The target was a bacterial protein containing a Mor transcription activator domain: MISEDLERTIRTALSSAGIAQAEHVAASIMRAIRAEFEGESIYIDRQCSARVAERNRIIARAIADNASIDRLASRFGVTARLIRMIRAQYRQGRITP

The starting design was an antibody Fv: VH: EVQLVESGGGLVQPGGSLRLSCAASGYTSNEDDTNWVRQAPGKGLEWVGDIQPLISLTNYNQNFKDRFTISRDKSKNTAYLQMNSLRAEDTAVYYCARSPDDDGRPGILEYWGQGTLVTVSS VL: DIQMTQSPSSLSASVGDRVTITCRASESIIGIYKSSMNWFQQKPGKAPKLLIYSTSTLQSGVPSRFSGSGSGTDFTLTISSLQPEDFATYYCHQWTIFSQAFGQGTKVEIK

Structure prediction before any mutation:
């Protein structure tokens, strides 16, 4: 029941992007998701944006303290490009640690 | 050769305080995380908290957050566990453990000290 | 606030047996920050020793008879052929940037 709703959501997004055979592609995506998480409980966190904001504030504070971009990327499991984007936002005053 | 040495354990009365030290030697990085882990007699391992210098973060097991404080002295490559309002159930061997930061393996708890015994008894 | 539930609490086995220990996390940390599932061995009077990190990566110096697997909330440590030095207590451990937890332990005893 929830997986049917998820597949429909994926199919709609693919169709809106102009992808041919959206139904087939959505079914293939769902098979991959089921194979990866079979027998597991998955929680889609409504607070994802709050967790991202908290992570980014911690990163910005570390940047202000001259932490290495590469070490931050490794610690958080993100790309160095993302760390540089956060640095730019911090320099623009868009993130306050 | 990396060595961690805990010290500061001993006998203390309920309601008392102790400060444990974890001195690291043979290892020049002072940015590795330090963890405190305890083990009551005959019981399992219990994480107490950590200090993560790279990102200036300190975390605690919620069971201890108001009574225990983790800090460090970067110049001495030493971490501390300040324990206040001690209770009989805090009797345990307290270990420090370090996770290398700079190789993409945070949280692996690769190095452990020998442990220091804290006994809380009248 | 992750809790790790280990099973079984203890087991008796003979040298050469295949031993399987399981660990279940109270929630899956598939998200925007890094996590790691680790396994430790502890013998009486000694500090724990890291065996496996990141679910399945063997720590340097650990015999290849140890292996780890799992994903999401369910993880397994396997000893393919138990040796006399493997009688010990084993702990699973989950690390995140914000919190950590150990399982309650599994004691492996001589049958």
């Amino acid at each position: 029941m929830i997986s049917e709703d998820l597949e429909r959501t994926i199919r709609t997004a693919l169709s809106s992007a102009g992808i041919a055979q959206a139904e087939h592609v959505a079914a293939s995506i769902m098979r991959a998701i089921r194979a990866e998480f079979e027998g597991e409980s998955i929680y889609i966190d409504r607070q994802c944006s709050a967790r991202v904001a908290e992570r980014n504030r911690i990163i910005a504070r570390a940047i202000a303290d001259n932490a290495s971009i590469d070490r931050l990327a490794s610690r958080f499991g993100v790309t160095a490009r993302l760390i540089r984007m956060i640095r730019a936002q911090y320099r623009q005053g868009r993130i306050t640690p | 050769e990396v060595q961690l040495v805990e010290s500061g354990g001993g006998l203390v009365q309920p309601g008392g305080s102790l400060r444990l030290s974890c001195a690291a030697s043979g290892y020049t990085s002072n940015e590795d995380d330090t963890n405190w882990v305890r083990q009551a007699p005959g019981k399992g391992l219990e994480w107490v908290g950590d200090i993560q210098p790279l990102i200036s973060l300190t975390n605690y097991n919620q069971n201890f957050k108001d009574r225990f404080t983790i800090s460090r002295d970067k110049s001495k490559n030493t971490a501390y566990l300040q324990m206040n309002s001690l209770r009989a159930e805090d009797t345990a061997v307290y270990y420090c453990a370090r996770s290398p930061d700079d190789d993409g393996r945070p949280g692996i708890l690769e190095y452990w000290g020998q442990g220091t015994l804290v006994t809380v008894s009248s | 606030d992750i809790q790790m539930t280990q099973s079984p609490s203890s087991l008796s086995a003979s040298v050469g047996d295949r031993v399987t220990i399981t660990c279940r996390a109270s929630e899956s940390i598939i998200g925007i920050y890094k996590s790691s599932m680790n396994w430790f061995q502890q013998k009486p009077g000694k500090a724990p020793k890291l065996l496996i990190y990141s679910t399945s990566t063997l720590q340097s110096g650990v015999p290849s008879r140890f292996s780890g697997s799992g994903s999401g909330t369910d993880f397994t440590l396997t000893i393919s052929s138990l040796q006399p030095e493997d009688f010990a207590t084993y702990y699973c451990h989950q690390w995140t940037i914000f919190s950590q937890a150990f399982g309650q332990g599994t004691k492996v005893e001589i049958k």

The site was a mostly helical, arginine-rich surface running from S49 to V78, where R51, R55, R61, R71 and R75 lay among hydrophobic residues such as I58, L72 and F76. Antibody residues are marked VH or VL and numbered sequentially along each chain; unmarked residues belong to the target.

All structures and binding effects here, however plausible, were computed and not measured. Each mutant was compared with the parent sequence, meaning the best design up to that point.

## Mutant 1

VH D33F+L54P+L57F+D102S, set against the parent sequence, was predicted to be a much weaker binder. It had no reliable pose. VH D33 had formed a salt bridge with R75, which phenylalanine cannot make, and VH L54 had rested on R71, L72 and R75, where proline would offer less reach. Either loss could have mattered. VH L57 had only grazed R61, and VH D102 had no stable contact.

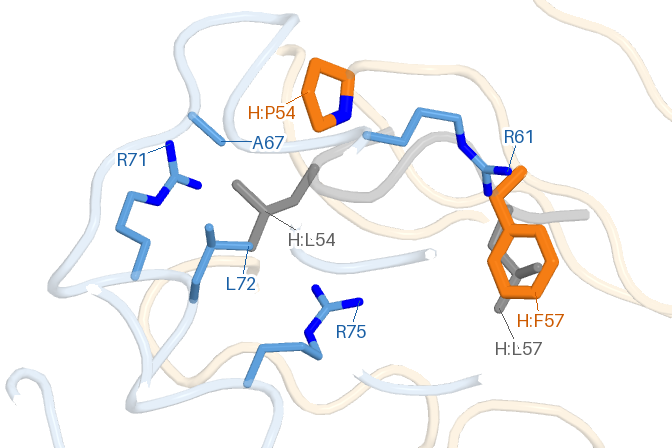
VH L54P+L57F laid onto the parent's pose near R61, R71, L72 and R75, with old side chains gray, new ones orange and target residues blue. Dashes in these pictures mark polar contacts in a single prediction; only those that persist from model to model count as bonds in the text.

## Mutant 2

Under VH E31D+P106I, predicted affinity moved upward. VH E31 had simply leaned on R71, whereas the shorter aspartate also formed a salt bridge, perhaps because its charge was better placed. VH I106 lay against R75 as the proline had. Elsewhere, VH I55 gained contact with R75, and VH D103 hydrogen-bonded to S74. Both changes were kept.

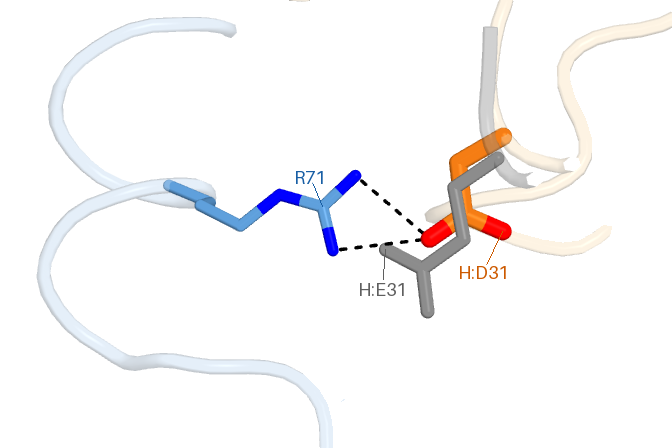
VH E31D beside R71.

## Mutant 3

The mutant with VH L54F+S56N and VL K34R+S35V was a stronger predicted binder than the parent sequence. The broader VH F54 covered A67, R71 and L72, giving up R75, while VH N56 preserved a backbone hydrogen bond to R61. VL R34 retained lysine's bond to the S74 backbone and added a backbone-to-backbone bond with F76. VL V35 made no lasting contact.

VL E27 also gained a salt bridge to R51, and VL I32 a backbone hydrogen bond to R55. No single change could be credited, and all four were carried forward.

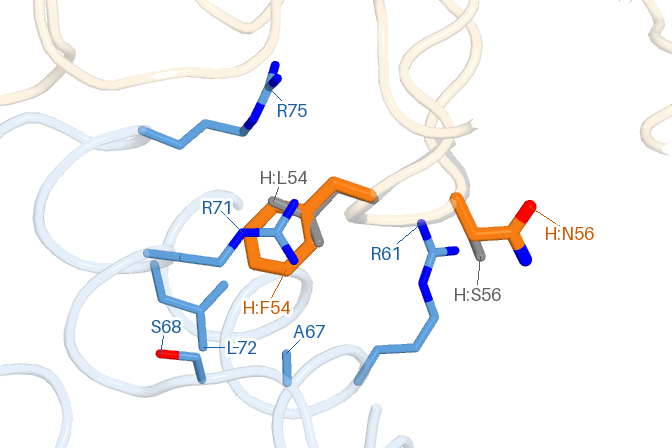
VH L54F+S56N near R61, A67, R71 and L72, with the old binder laid onto the new pose.

## Mutant 4

Next to the parent sequence, the mutant with VH N56Q+D101E and VL G31F+I97E was modelled as a far weaker binder. No dependable pose emerged. VH D101 had bridged R71 and R75, an arrangement that a longer acid might disturb. VL I97E put a charge where isoleucine had touched R75 and F76. The other changes added bulk, at VH 56 beside R61 and at VL 31 near R55.

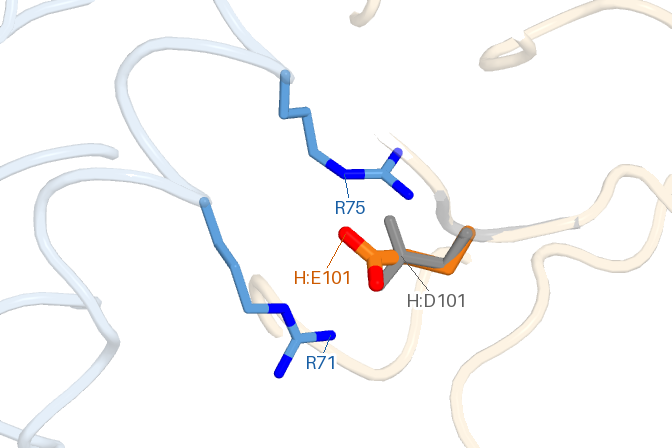
VH D101E laid onto the parent's pose, with R71 and R75.

## Mutant 5

With VH D31E+F54L+N56G and VL T96N, computed affinity moved downward. Restoring VH E31 cost its salt bridge to R71, and VH L54 traded A67 for R75. VH G56 let go of R61, as did the neighboring VH I55 backbone, possibly because glycine loosened the loop. VL 96 stayed off the target, but the bonds from VL E27 to R51 and VL I32 to R55 disappeared.

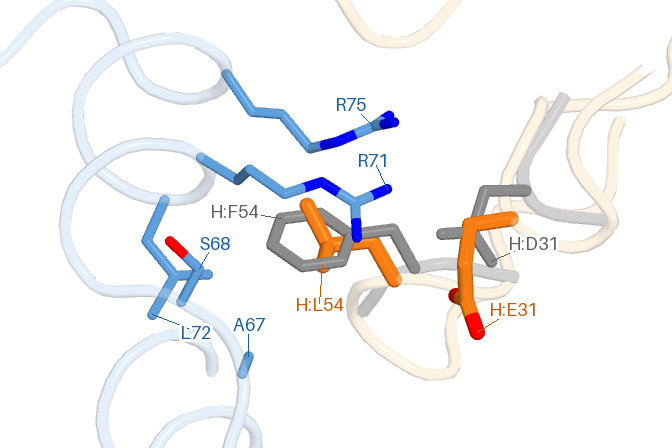
VH F54L+D31E with A67, R71, L72 and R75.

## Mutant 6

The mutant with VH F54Y+L57K and VL I32D+F98N was predicted to bind much more weakly than the parent sequence. It did make new contacts: VH Y54 hydrogen-bonded to the S68 backbone, VH K57 settled against I58, and VL D32 formed a salt bridge with R55.

However, VH Y54 lost L72, and VL N98 only brushed I58, where phenylalanine had covered E54, R55 and I58. The bonds from VH I55 to R61 and VL E27 to R51 also went. The new polar contacts probably could not make up for the lost hydrophobic packing.

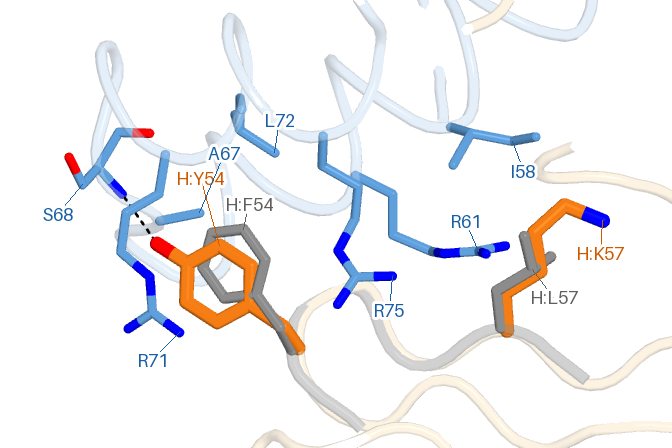
VH F54Y+L57K with I58, R61, S68, R71 and L72.

## Mutant 7

Set against the parent sequence, the mutant with VH I55E+I106A and VL R34A+T55V was a far weaker binder in the prediction. Its pose was unresolved. VH I55, VH I106 and VL R34 had all pressed against R75, and VH I55 and VL R34 against F76 too. Trimming two to alanine and charging the third likely removed much of that cover. VL T55 had not engaged the target.

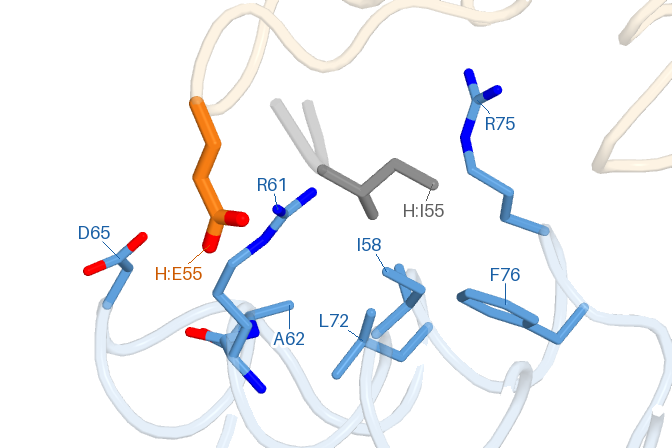
VH I55E laid onto the parent's pose, with I58, R61, R75 and F76.

## Mutant 8

Under VH I55F and VL E27D+G31R+F98L, expected affinity fell sharply. No trustworthy pose was found. Phenylalanine may have been too bulky for the place VH I55 occupied beside R75 and F76, while VL L98 offered less surface to E54, R55 and I58. VL E27D shortened the acid that had reached R51, and VL G31R put a positive charge near R55.

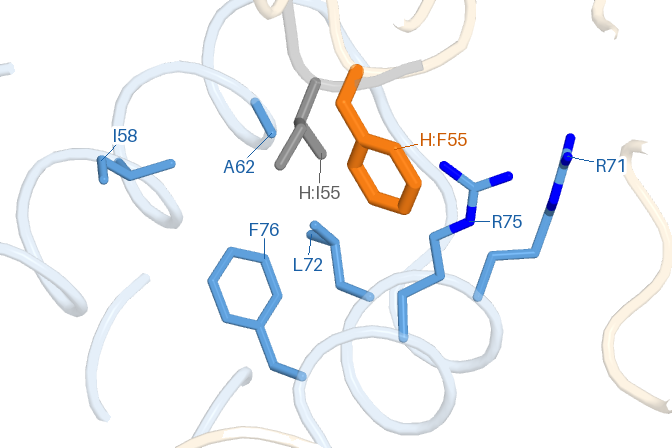
VH I55F with I58, L72, R75 and F76.

## Mutant 9

The mutant with VH D33F and VL R34K+V35A+I97V was a much weaker predicted binder than the parent sequence. It could not be placed with confidence. The VL changes were conservative, two at the R75 and F76 contact and one off the target, and VL K34 had been compatible with earlier poses. Suspicion therefore fell on VH D33F, which again removed an acid paired with R75.

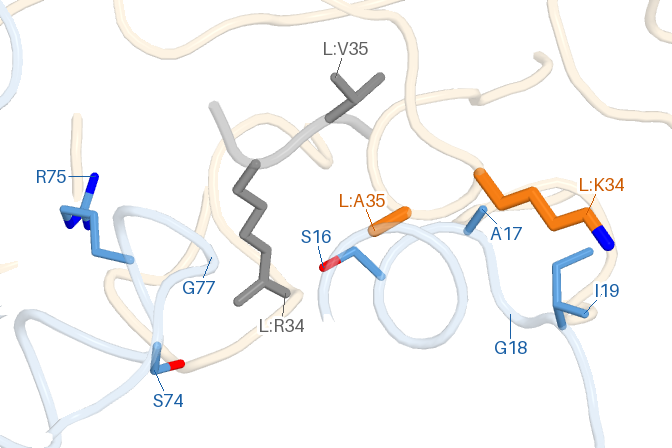
VL R34K+V35A laid onto the parent's pose, with S74, R75 and G77.

## Mutant 10

VH D103P+R105Y was predicted to bind about as well as the parent sequence. Proline replaced the VH D103 hydrogen bond to S74 with simple packing, suggesting that the bond was dispensable. VH 105 held no lasting contact with either side chain, and VL I29 took over from VL Y33 against R51. The parent sequence was retained.

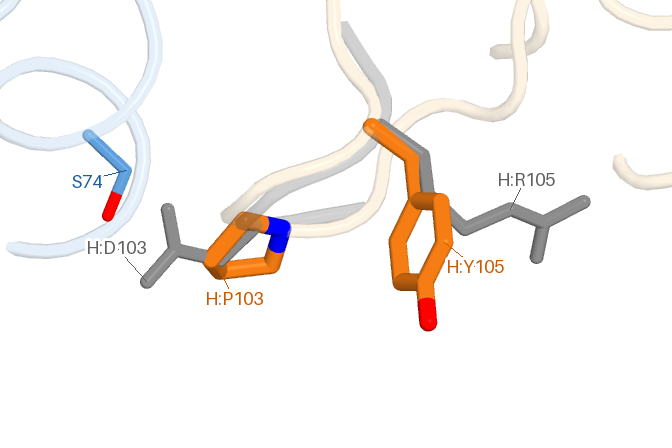
VH D103P+R105Y with S74.

## Mutant 11

With VH N30D+T34D+I108V and VL I97P, modelled affinity moved upward. VL P97 kept isoleucine's contact with F76 but left R75, while VL F98 gained F76 and VL I29 reached R51. Proline may have helped shape its loop. None of the changed VH residues held the target directly, though the added acids might have suited its positive charge. All four changes entered the parent sequence.

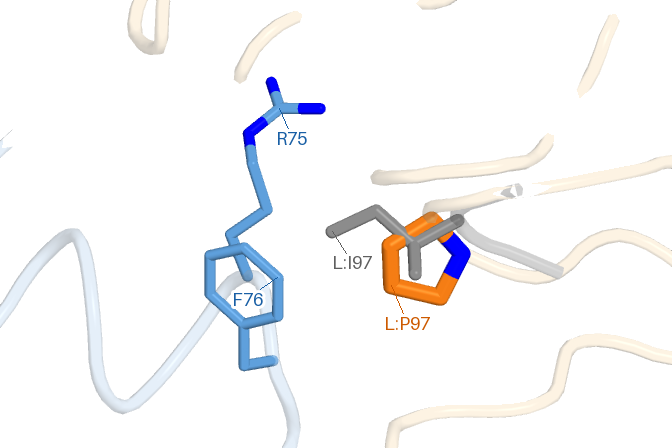
VL I97P with R75 and F76.

## Mutant 12

The mutant with VH I106L and VL I30V was computed to be far weaker than the parent sequence. VH L106 still lay on R75, and VL V30 gained contacts with A13, S16 and A17, outside the main site. However, VH D101 lost its salt bridge to R75, and VH D103 its hydrogen bond to S74. Leucine's different branching may have disturbed the fit around R75, although such modest changes only partly explained so large a drop.

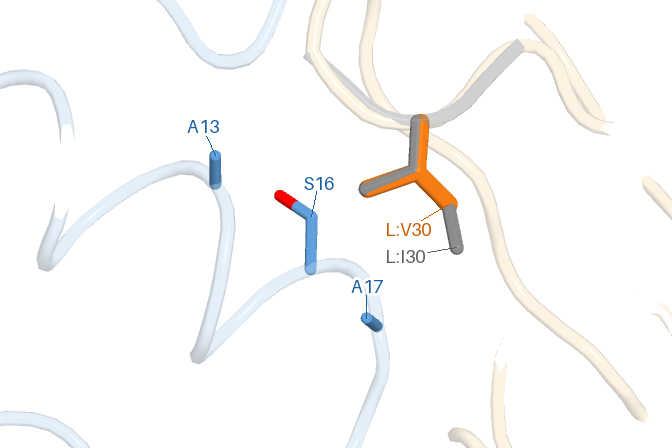
VL I30V with A13, S16 and A17.

## Mutant 13

Compared with the parent sequence, the mutant with VH D33I and VL E27S was a much weaker predicted binder. It yielded no credible pose. Each change removed an acid from a salt bridge, VH D33 with R75 and VL E27 with R51. Every mutant lacking VH D33 so far had lost its pose, though each carried other changes too.

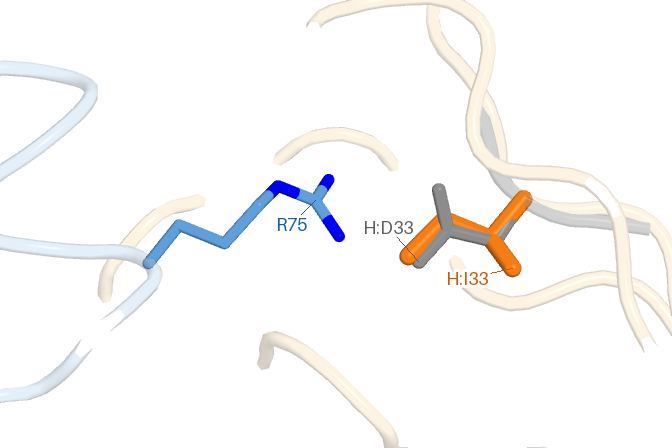
VH D33I laid onto the parent's pose, with R75.

## Mutant 14

Under VH Q52E and VL P97Y, predicted affinity dropped steeply. The pose was uncertain. VH Q52 had hydrogen-bonded to R75, and although glutamate might seem a natural partner, it could have crowded the acids already there. Alternatively, tyrosine may not have fitted where the compact VL P97 met F76.

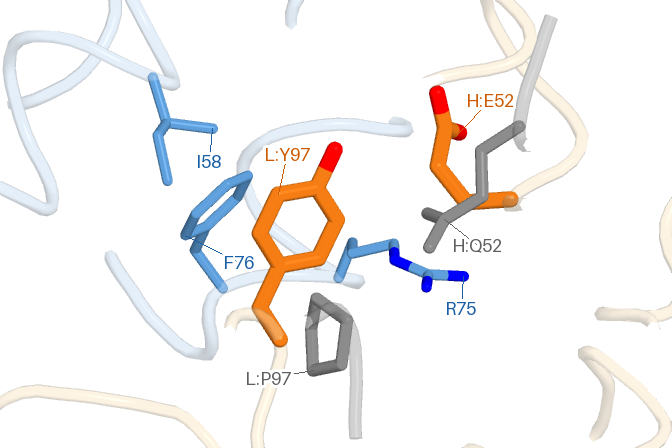
VL P97Y and VH Q52E with I58, R75 and F76.

## Mutant 15

The mutant with VH F54L+I106V+L109M and VL R34K was expected to bind far more weakly than the parent sequence. VH L54 touched R71 and R75 but lost A67 and L72. VL K34 stayed on R75 and F76 without arginine's hydrogen bond to the S74 backbone, and VH D103 also released S74. VH V106 still met R75, and VH 109 remained off the target.

VL I29 and VL Y33 slipped from R51 and R55, respectively. The result was consistent with a preference for VH F54 and VL R34, without isolating either.

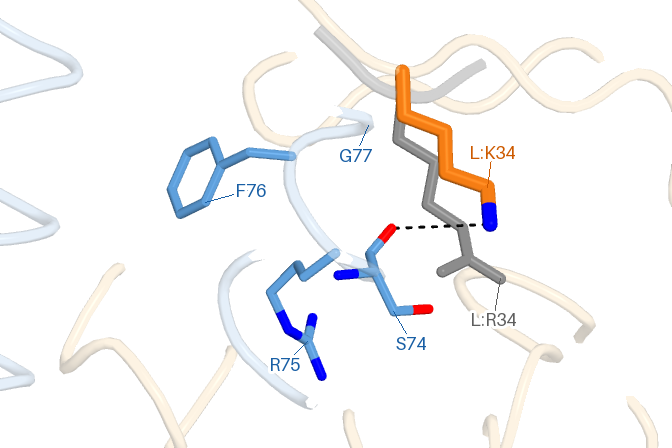
VL R34K with S74, R75, F76 and G77, the old binder laid onto the new pose.

## Mutant 16

Set against the parent sequence, the mutant with VH D103P and VL I30G+I32D+T57N was a roughly equivalent predicted binder. VH P103 again gave up the hydrogen bond to S74. VL D32 kept V52 and the backbone bond to R55 but left R51, as did VL E27 and VL I29, while VL F98 picked it up. VL 30 and VL 57 made no stable contact.

This edge of the site seemed forgiving, which made VL I32D a less likely cause of the drop in mutant 6. The changes were not kept.

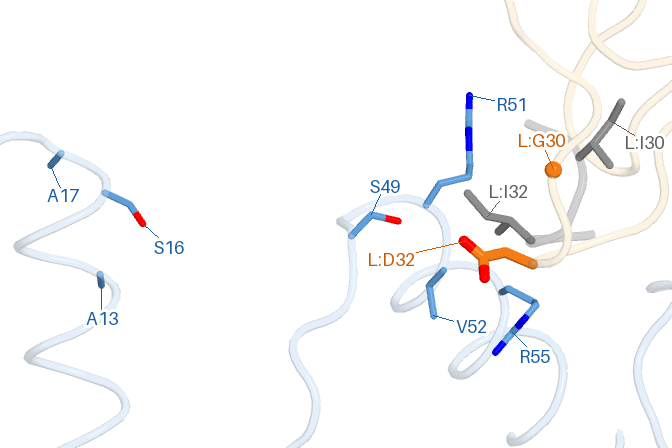
VL I32D+I30G with R51, V52 and R55.

## The resulting design

The best design overall was mutant 11: VH: EVQLVESGGGLVQPGGSLRLSCAASGYTSDDDDDNWVRQAPGKGLEWVGDIQPFINLTNYNQNFKDRFTISRDKSKNTAYLQMNSLRAEDTAVYYCARSPDDDGRIGVLEYWGQGTLVTVSS VL: DIQMTQSPSSLSASVGDRVTITCRASESIIGIYRVSMNWFQQKPGKAPKLLIYSTSTLQSGVPSRFSGSGSGTDFTLTISSLQPEDFATYYCHQWTPFSQAFGQGTKVEIK

It carried VH N30D+E31D+T34D+L54F+S56N+P106I+I108V and VL K34R+S35V+I97P. It was predicted to bind far better than the starting design, with moderate confidence in the modelled interface.

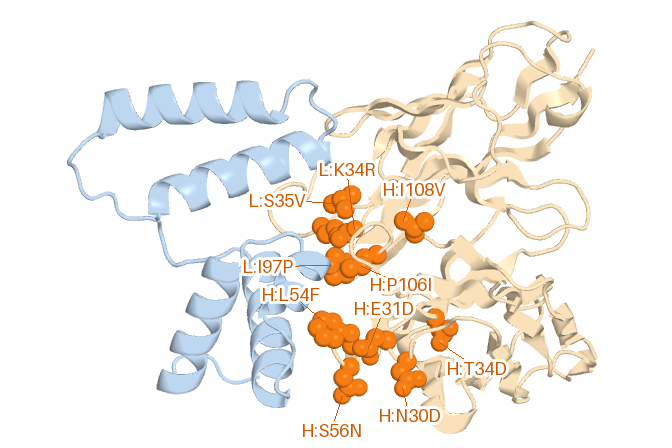
The final complex, with the target pale blue, the binder pale orange and side chains that differ from the start as orange spheres.

Since changes always came in groups, the preferences at individual positions remained inferences. Above all, the predictions favored short acids facing R71 and R75: aspartate at VH 31, 33 and 101, supported by a neutral hydrogen-bonding glutamine at VH 52.

Around those charges they favored fitted hydrophobic side chains: phenylalanine at VH 54 over A67, R71 and L72, isoleucine at VH 55 and 106 against R75, a compact proline at VL 97 beside F76, and phenylalanine at VL 98 across I58 and F76. Arginine at VL 34 held the backbone of S74 and F76, while the backbone of VH I55 and VH N56 held R61. VH 103 and the VL contacts with R51 had more freedom.

The predictions argued against removing VH D33, shrinking the aromatics at VH 54 and VL 98, or putting charge or extra bulk at VH 55 and VL 97. Even conservative changes near R75 looked risky, and new contacts at the margins did not appear to compensate for a disturbed center.